# Fitting a nanobody to a charged helical surface

This site poses a problem of mixed chemistry. Its helices present arginines and a glutamate beside tryptophan, proline and isoleucine, so a binder must cover nonpolar surface without leaving buried charges unpaired. The target is a molybdenum cofactor synthesis domain-containing protein from Micrococcales. Every structure and outcome here is a computational prediction, not an experimental measurement.

Target: MGGVGAARFGAGRSAAVVVVSTPTARGLEDDRSGPRLVEWLRACGYECPSPRYAEDGGPVGDVLRELLGGGADSDGDAQRAPRVVVTTGGTGLNLADLTPQVTEALLDRQTPGIMHALWTAGLQSTPTAVMSQGVAGVAGTAFVVNLPGSTGGVRDGIAVLTPLLPHIQAQLEDCGEPPAL

Starting nanobody, numbered sequentially: QVQLVESGGGLVQPGGSLRLSCAASGFEESGLIIIEMGWFRQAPGQGLEAVAAITKSGSKTYYADSVKGRFTISRDNSKNTLYLQMNSLRAEDTAVYYCAAAVIGYRGENSYYDYWGQGTLVTVSS

Modelled complex:
């Protein structure tokens, strides 16, 4: 898409980023994926705070329930319930990689076609892209999607989701036709 | 059209300093939104090494361990210019330094960064 015009489809809405990594959540490793996703969502117009960090497994579910429940956020501030929640990490085949399972439990319905698009994009770079086991779907008026923790997975997520988010948002808000791309 | 142009390279003695600049142009005119910029370097006979990166807002910076404490990345959004202040230079810092930018919606090969400059040579020698 050329030109600048309706590129800020997230204006007036909030988004959240959850980084799933036990070493990062404990301060043992630096995180590149969370800040990249936050910058992306802010560039799309969303109010998006700094990433939330969670250890693998149940703690991811706790953070997601807090964000999707619309109650007090992690810092007690009055933040709008997000329209978009993006996780990164915890989608591999290890026993600790439980992000998809805890996410699925919170979804009203899945959007497997969006996951298919993400896997298709990743296959352009590596055959191992299909080993990421994320889910995507809807919880209330929020769209939730799991991305891999890798640089490539984040880049693919940005590329695939950017043209989709305004359409998803319009349908969940029941506000008529999505904005033109 | 879309360009990243580095400048500020040259010959410097060990312990000296240089400031690299990277002018970004044509991005807004092309409808491209930069979300991150970075510096990379390639020494003769070696692969490309990430040196430093900064998000568009400036909220997060990254440095390779080999340069941490000596190099400072910054940007001036009003001038669309990325900087790398290099202090306490060592012979192993000798390399061609490249500026790179990541944008929304573009998908480049094997890298988070979509656009690259042509490089500026830094030589650290007695």
């Amino acid at each position: 898409m050329g030109g600048v015009g309706a590129a800020r489809f997230g204006a007036g809405r909030s988004a959240a980023v959850v980084v799933v990594s036990t070493p990062t959540a404990r301060g043992l490793e630096d995180d590149r994926s969370g800040p990249r996703l936050v910058e992306w969502l802010r560039a799309c117009g969303y109010e998006c705070p700094s990433p939330r960090y969670a250890e693998d497994g149940g703690p991811v579910g706790d953070v997601l329930r807090e964000l999707l429940g619309g109650g007090a956020d992690s810092d007690g501030d009055a933040q709008r319930a997000p329209r978009v929640v993006v996780t990164t990490g915890g989608t591999g085949l290890n026993l600790a990689d439980l992000t998809p399972q805890v996410t699925e439990a919170l979804l009203d319905r899945q959007t497997p076609g969006i996951m298919h698009a993400l896997w298709t994009a990743g296959l352009q770079s590596t055959p191992t892209a299909v080993m990421s086991q994320g889910v995507a779907g809807v919880a209330g008026t929020a769209f939730v999607v799991n991305l891999p923790g890798s640089t490539g997975g984040v880049r693919d997520g940005i590329a695939v989701l950017t043209p989709l988010l305004p359409h998803i948002q319009a349908q969940l808000e029941d506000c008529g036709e999505p904005p033109a791309l | 059209q879309v360009q990243l142009v580095e400048s500020g390279g040259g010959l410097v003695q060990p312990g000296g300093s240089l400031r690299l600049s990277c002018a970004a142009s044509g991005f807004e005119e092309s409808g491209l939104i930069i979300i991150e910029m970075g510096w990379f370097r390639q020494a003769p006979g070696q692969g490309l090494e990430a040196v430093a990166a900064i998000t568009k807002s400036g909220s997060k910076t990254y440095y390779a361990d080999s340069v941490k404490g000596r190099f400072t990345i910054s940007r001036d959004n009003s001038k669309n210019t990325l900087y790398l202040q290099m202090n306490s230079l060592r012979a192993e810092d000798t390399a061609v330094y490249y500026c790179a930018a990541a944008v929304i919606g573009y998908r480049g090969e094997n890298s988070y960064y979509d656009y690259w400059g042509q490089g500026t040579l830094v030589t650290v020698s007695s």

At the outset, binder E36 forms salt bridges with target R32 and R36, while CDR2 gathers around target E39. In CDR3, I104 rests against target W40 and T162. All mutations below are in the binder.

## 1. G108M

G108, in CDR3, has no stable contact with the target. Methionine brings a large predicted loss, leaving no reliable binding pose. The loop may depend on glycine's flexibility.

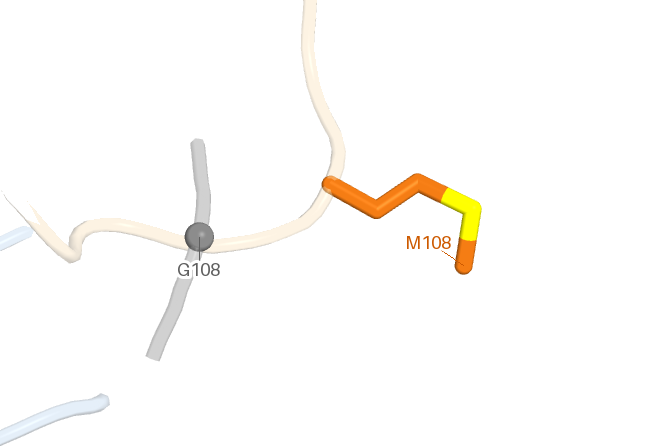
G108M overlaid on the lead's pose, with old in gray and new in orange; target residues, blue in close-ups, are too distant to appear. Throughout, dashed lines are the polar contacts of just the one model drawn; the text goes by what most predictions agree on, which may be fewer bonds.

## 2. I33M/T55R/K56R

I33 in CDR1 grazes target A7 and A43; in CDR2, T55 lies against target E39 and K56 brushes it. The candidate underperforms badly in silico and cannot be placed with confidence. Arginine could pair with glutamate, but may be too bulky for the threonine's place.

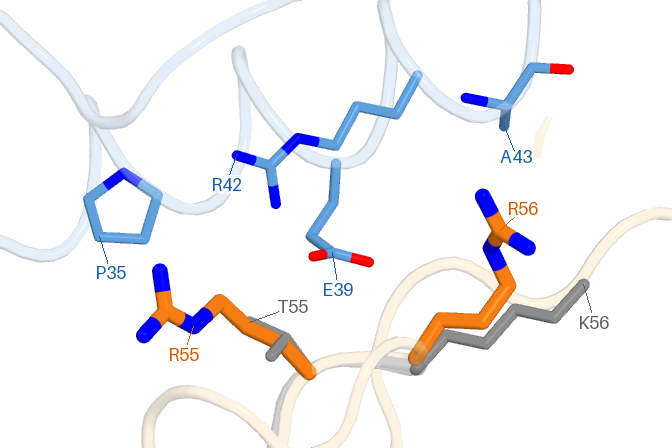
T55R/K56R overlaid on the lead's pose, near target P35, E39, R42 and A43.

## 3. E28Q

E28 sits in CDR1 without a consistent target partner. Replacing its acid with an amide is predicted to destabilize the complex. The pose becomes uncertain, for reasons the contacts do not reveal.

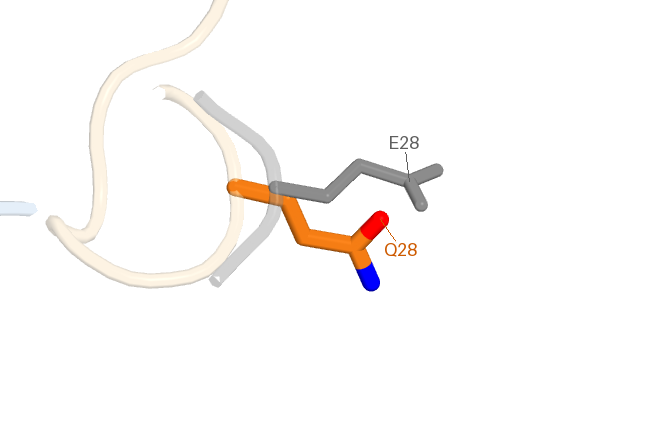
E28Q, with no target residue near enough to show.

## 4. K60S/G105L/Y112D

K60 in CDR2 leans on target P35. In CDR3, G105 has no regular partner, while Y112 covers target R36, T151 and R155. The result is a predicted loss, with no dependable pose. Lost packing or a stiffer CDR3 could be responsible.

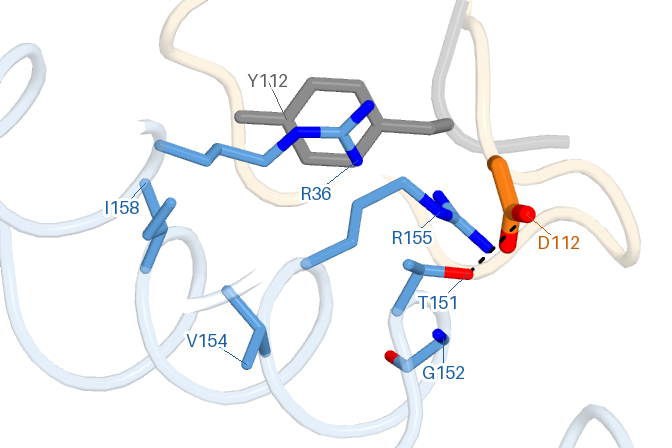
Y112D among target R36, T151, V154, R155 and I158.

## 5. G31N/A53P/R107S

G31 in CDR1 and R107 in CDR3 make no lasting contact, and A53 in CDR2 just reaches target R32. These mutations are predicted to destabilize the complex severely. No clear pose emerges; proline, lacking a backbone hydrogen-bond donor, may disturb the strand entering CDR2.

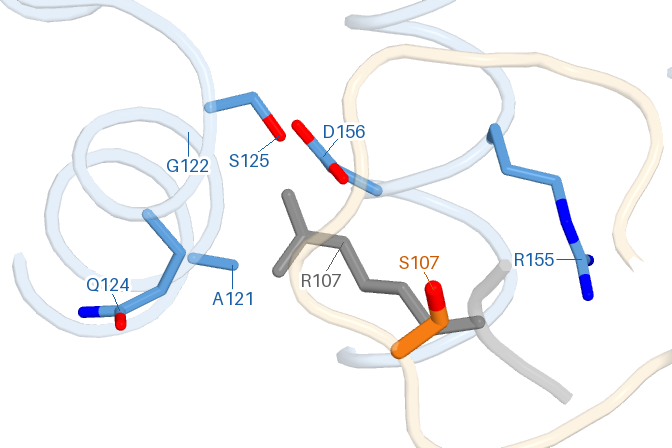
R107S near target A121, Q124, S125, R155 and D156.

## 6. S30Q/I33L/G108Y

Neither S30 in CDR1 nor G108 steadily engages the target, and I33 only skims target A7 and A43. A large predicted loss follows, and the pose is unresolved. With so little direct contact at stake, altered loop shape is a plausible cause.

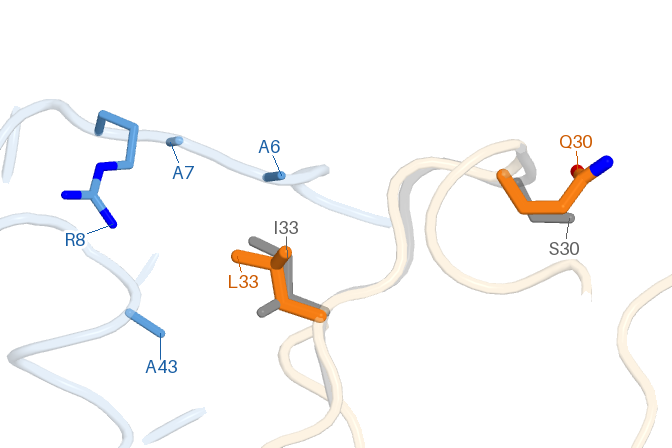
S30Q/I33L beside target A6, A7, R8 and A43.

## 7. S30I/R107Y

Two polar loop residues without steady partners, S30 and R107, become more hydrophobic. In silico, the pair greatly underperforms the current lead. The binder finds no settled position, and the original contacts offer no explanation.

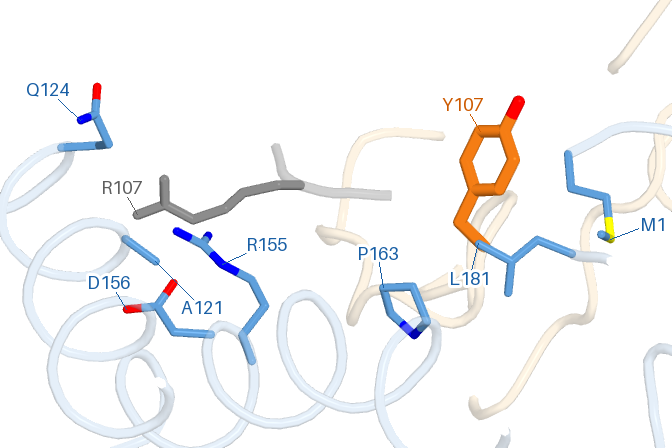
R107Y overlaid on the lead's pose, near target A121, Q124, R155 and D156.

## 8. G108L/N110L/S111L

Three leucines enter CDR3, where G108 has no regular partner and N110 and S111 lightly touch target R155. The predicted loss is large, with no trustworthy pose. Leucines may be a poor match for a flexible, polar stretch beside an arginine.

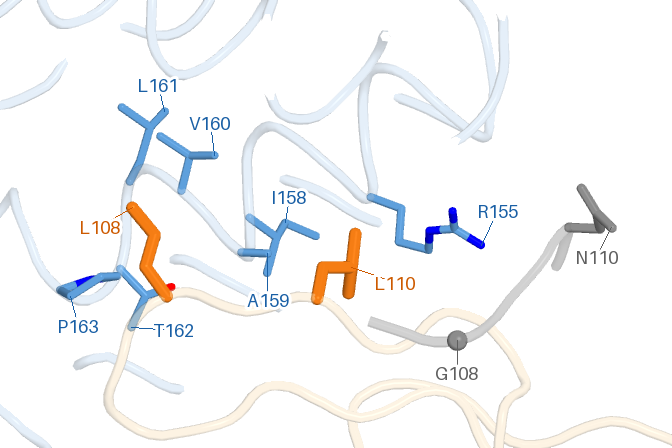
G108L/N110L overlaid on the lead's pose, near target R155, I158, A159 and T162.

## 9. I33P/Y62W

I33 lies at the fringe of target A7 and A43, and Y62 in CDR2 rests on target R32. This candidate is predicted to destabilize the complex strongly, and its placement is uncertain. Proline may distort CDR1, though its effect cannot be separated from the tryptophan's.

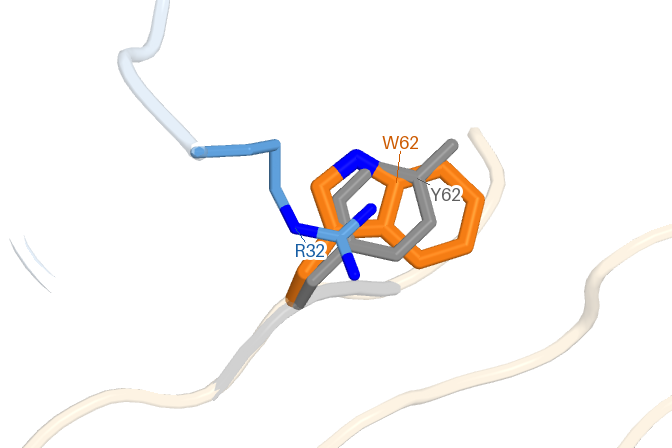
Y62W overlaid on the lead's pose, beside target R32.

## 10. S30Y/Y62Q

S30 has no persistent contact, whereas Y62 lies along target R32. The combination underperforms heavily in silico and yields no convincing pose. Losing an aromatic face against the arginine may contribute.

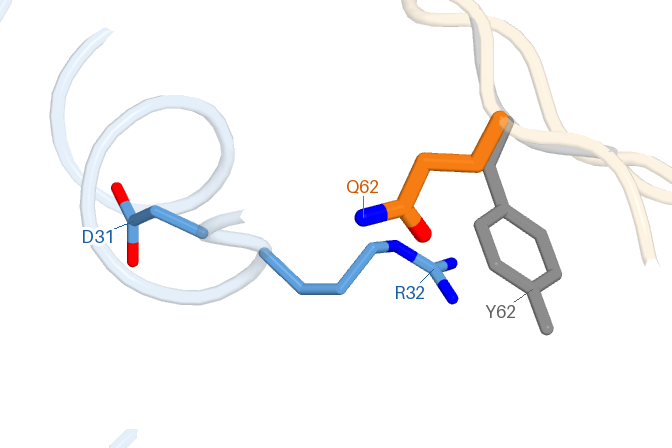
Y62Q overlaid on the lead's pose, beside target D31 and R32.

## 11. S59D

S59 in CDR2 hydrogen-bonds to target E39. Aspartate gives a predicted gain, and this candidate replaces the starting design as the current lead. D59 forms a salt bridge with target R42, which apparently outweighs the repulsion from nearby E39.

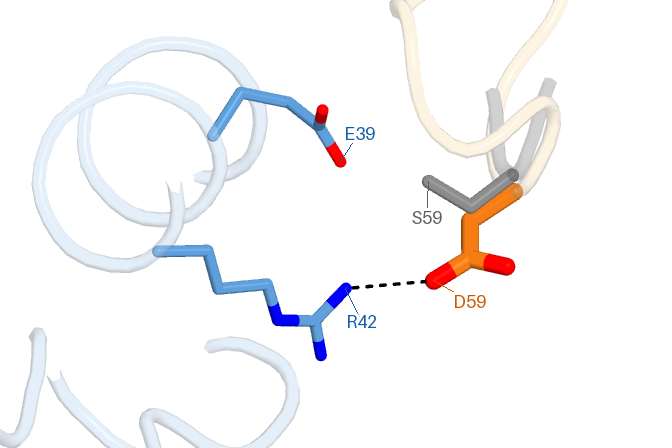
S59D with target E39 and R42.

## 12. S57F/K60F/G108Y

S57 in CDR2 holds target E39 through backbone and side-chain hydrogen bonds, K60 meets target P35, and G108 has no steady partner. The aromatic trio underperforms in silico.

F57 lies against target E39 and R42, F60 spreads over target P35, V38 and P51, and Y108 stays unengaged. Binder T55 gains a hydrogen bond to E39, while binder I35 loses its contact there and D59 no longer crowds that charge. The added packing probably fails to repay the serine's lost hydrogen bonds.

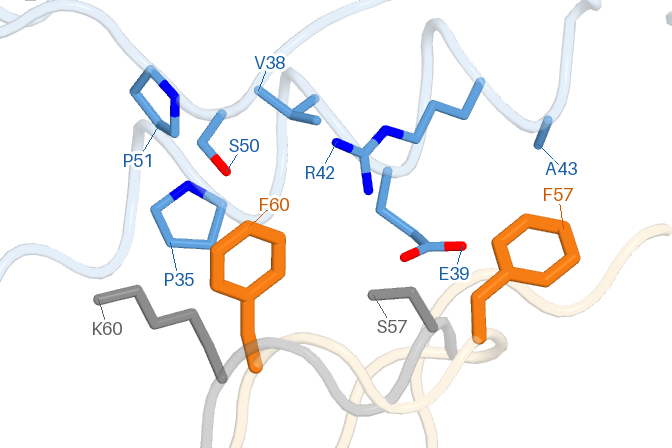
S57F/K60F against target P35, V38, E39, R42 and P51.

## 13. I35L/D59P

I35 in CDR1 touches target E39, and D59, also near that acid, pairs with target R42. Together the mutations produce a large predicted loss, with no reliable pose. Proline cannot make the salt bridge and may bend CDR2 unfavorably, although neither mutation is tested alone.

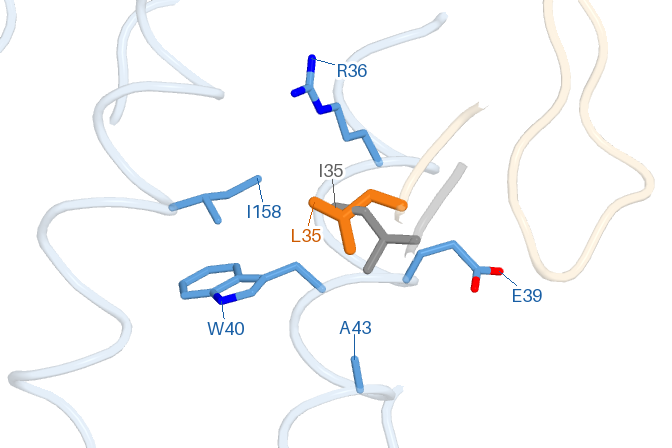
I35L among target R36, E39, W40, A43 and I158.

## 14. E28W/I35H

E28 lacks a regular partner, while I35 sits against target E39. The pair is predicted to destabilize the complex greatly, leaving the pose undefined. Polar histidine may fit poorly where an aliphatic side chain packs.

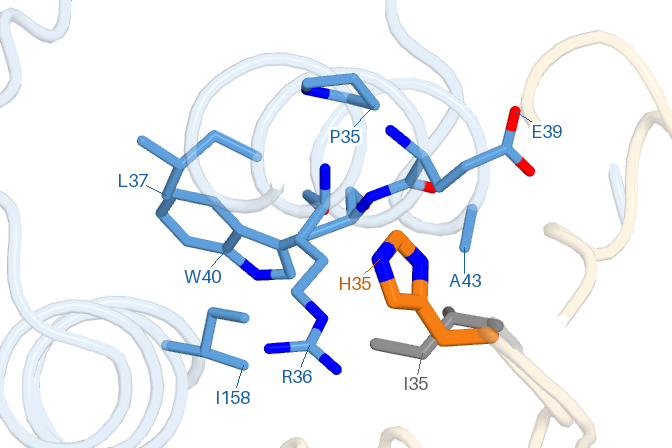
I35H overlaid on the lead's pose, near target R36, E39, W40 and I158.

## 15. Y106G

Y106 in CDR3 makes no sustained contact. Removing its side chain causes a predicted loss. G106 is equally unengaged, while binder I35 gains packing with target R36 and binder S57 a hydrogen bond to target R42. These contacts do not explain the decline.

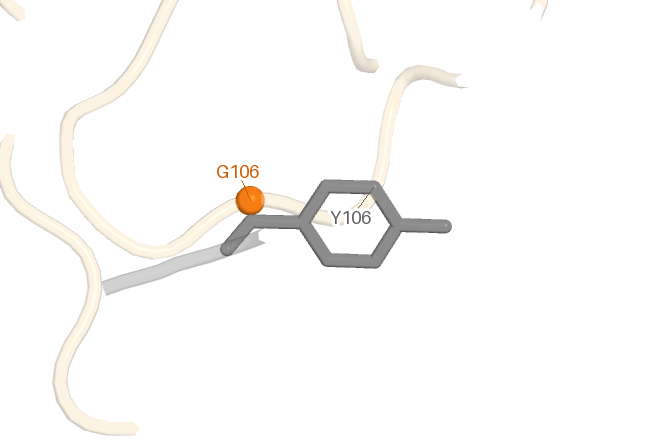
Y106G, with no target residue within drawing range.

## 16. N110A/Y112D

In the current lead, N110 hydrogen-bonds to target S125, and Y112 covers target R36, T151 and R155. Predicted binding is essentially unchanged, and the mutations are not kept.

A110 loses its bond, and D112 trades packing for a hydrogen bond to target T151. Elsewhere, binder T55 bonds to target E39, while target D30 gains a salt bridge from binder K60 and packing from Y62. The gains and losses seem to cancel.

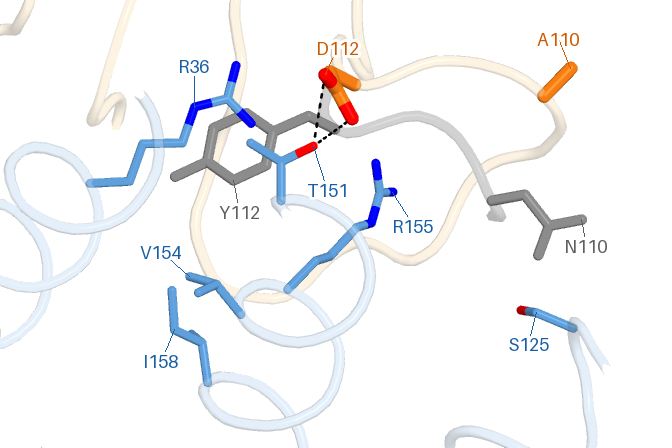
N110A/Y112D near target R36, S125, T151 and R155.

## 17. I35L/K60S

I35 contacts target E39, and K60 contacts target P35. This candidate far outperforms the current lead in silico and takes its place.

L35 keeps E39 and also reaches target W40 and I158, while S60 still meets P35. Binder R107 now bonds to the backbone of target A121 and rests on A159. Binder D59 escapes its close approach to E39, though Y62 loses a hydrogen bond to the backbone of target D31.

Leucine branches farther from the backbone than isoleucine, which probably helps it reach the hydrophobic patch, but the credit belongs to the pair. Both mutations appear in earlier losing candidates, so a poor combination need not condemn its members.

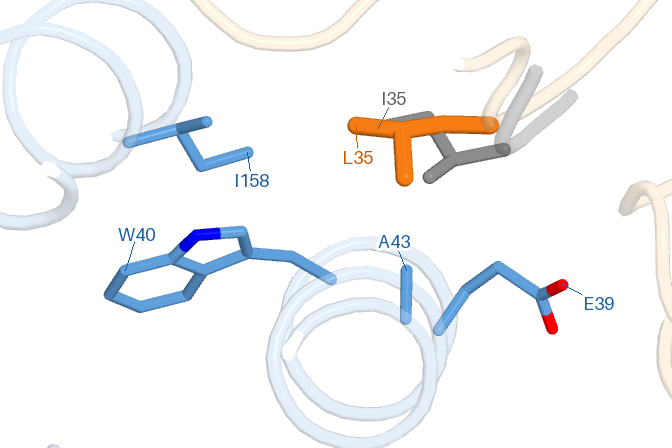
I35L with target E39, W40, A43 and I158.

## 18. K56N/Y62W/Y106G

K56 makes a backbone hydrogen bond to target E39, Y62 rests on target R32, and Y106 has no stable contact. The combination is predicted to stabilize the complex and becomes the current lead.

N56 preserves the backbone bond, W62 stays on R32, and G106 grazes target R155 and A159. Binder R107 gives up its contacts with target A121 and A159. The broader indole may suit the arginine better, but no candidate isolates it. Since Y106G alone is a predicted loss, its effect is presumably offset or altered here.

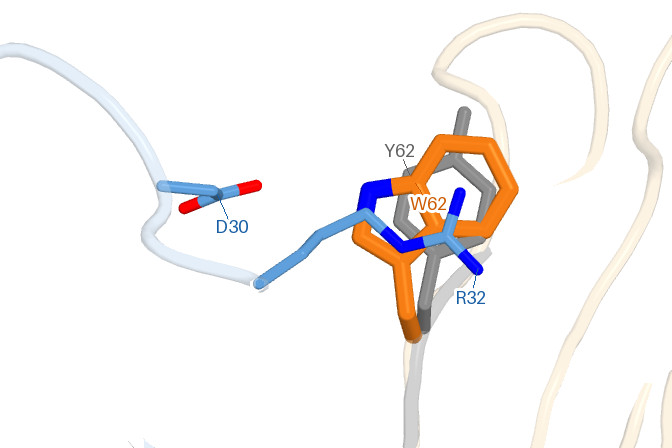
Y62W beside target D30 and R32.

## What this target wants

Candidate 18 is the best overall, carrying I35L/K56N/S59D/K60S/Y62W/Y106G. Its interface is confidently modelled, and its predicted gain over the start is large.

Final sequence: QVQLVESGGGLVQPGGSLRLSCAASGFEESGLIILEMGWFRQAPGQGLEAVAAITNSGDSTWYADSVKGRFTISRDNSKNTLYLQMNSLRAEDTAVYYCAAAVIGGRGENSYYDYWGQGTLVTVSS

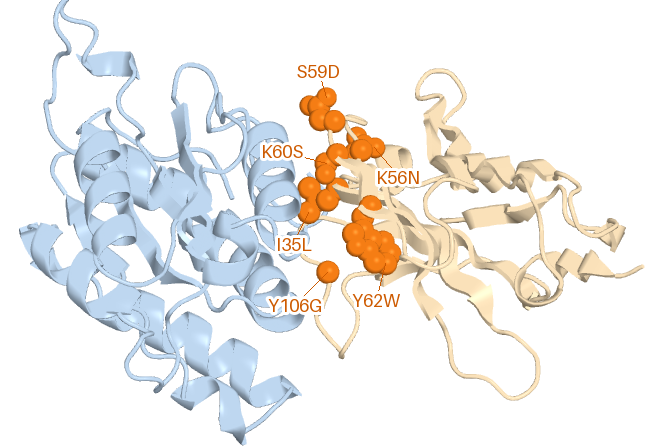
The final complex, with the target pale blue, the binder pale orange and mutated side chains as orange spheres.

The predictions favor matched charges around a small hydrophobic contact. Binder E36 pairs with target R32 and R36, D59 with target R42, and framework K68 with target D30. Aliphatic L35 and I104 share target W40 and extend to target I158 and T162, respectively.

Target E39 is best served by compact polar residues in CDR2, with packing from T55 and hydrogen bonds from S57 and the backbone of N56. A serine at binder position 60 suffices against target P35. Target R32 takes an aromatic partner at position 62 and a hydrogen bond from binder Y113. Binder Y112 covers target R36, T151 and R155, although it appears replaceable in at least one combination.

The predictions disfavor methionine at binder position 108 and glutamine at 28, even though neither original residue steadily contacts the target. They also disfavor prolines in CDR1 or CDR2, bulky residues at 55 or 57, and added hydrophobic bulk in CDR3, though most of that evidence comes from combined mutations.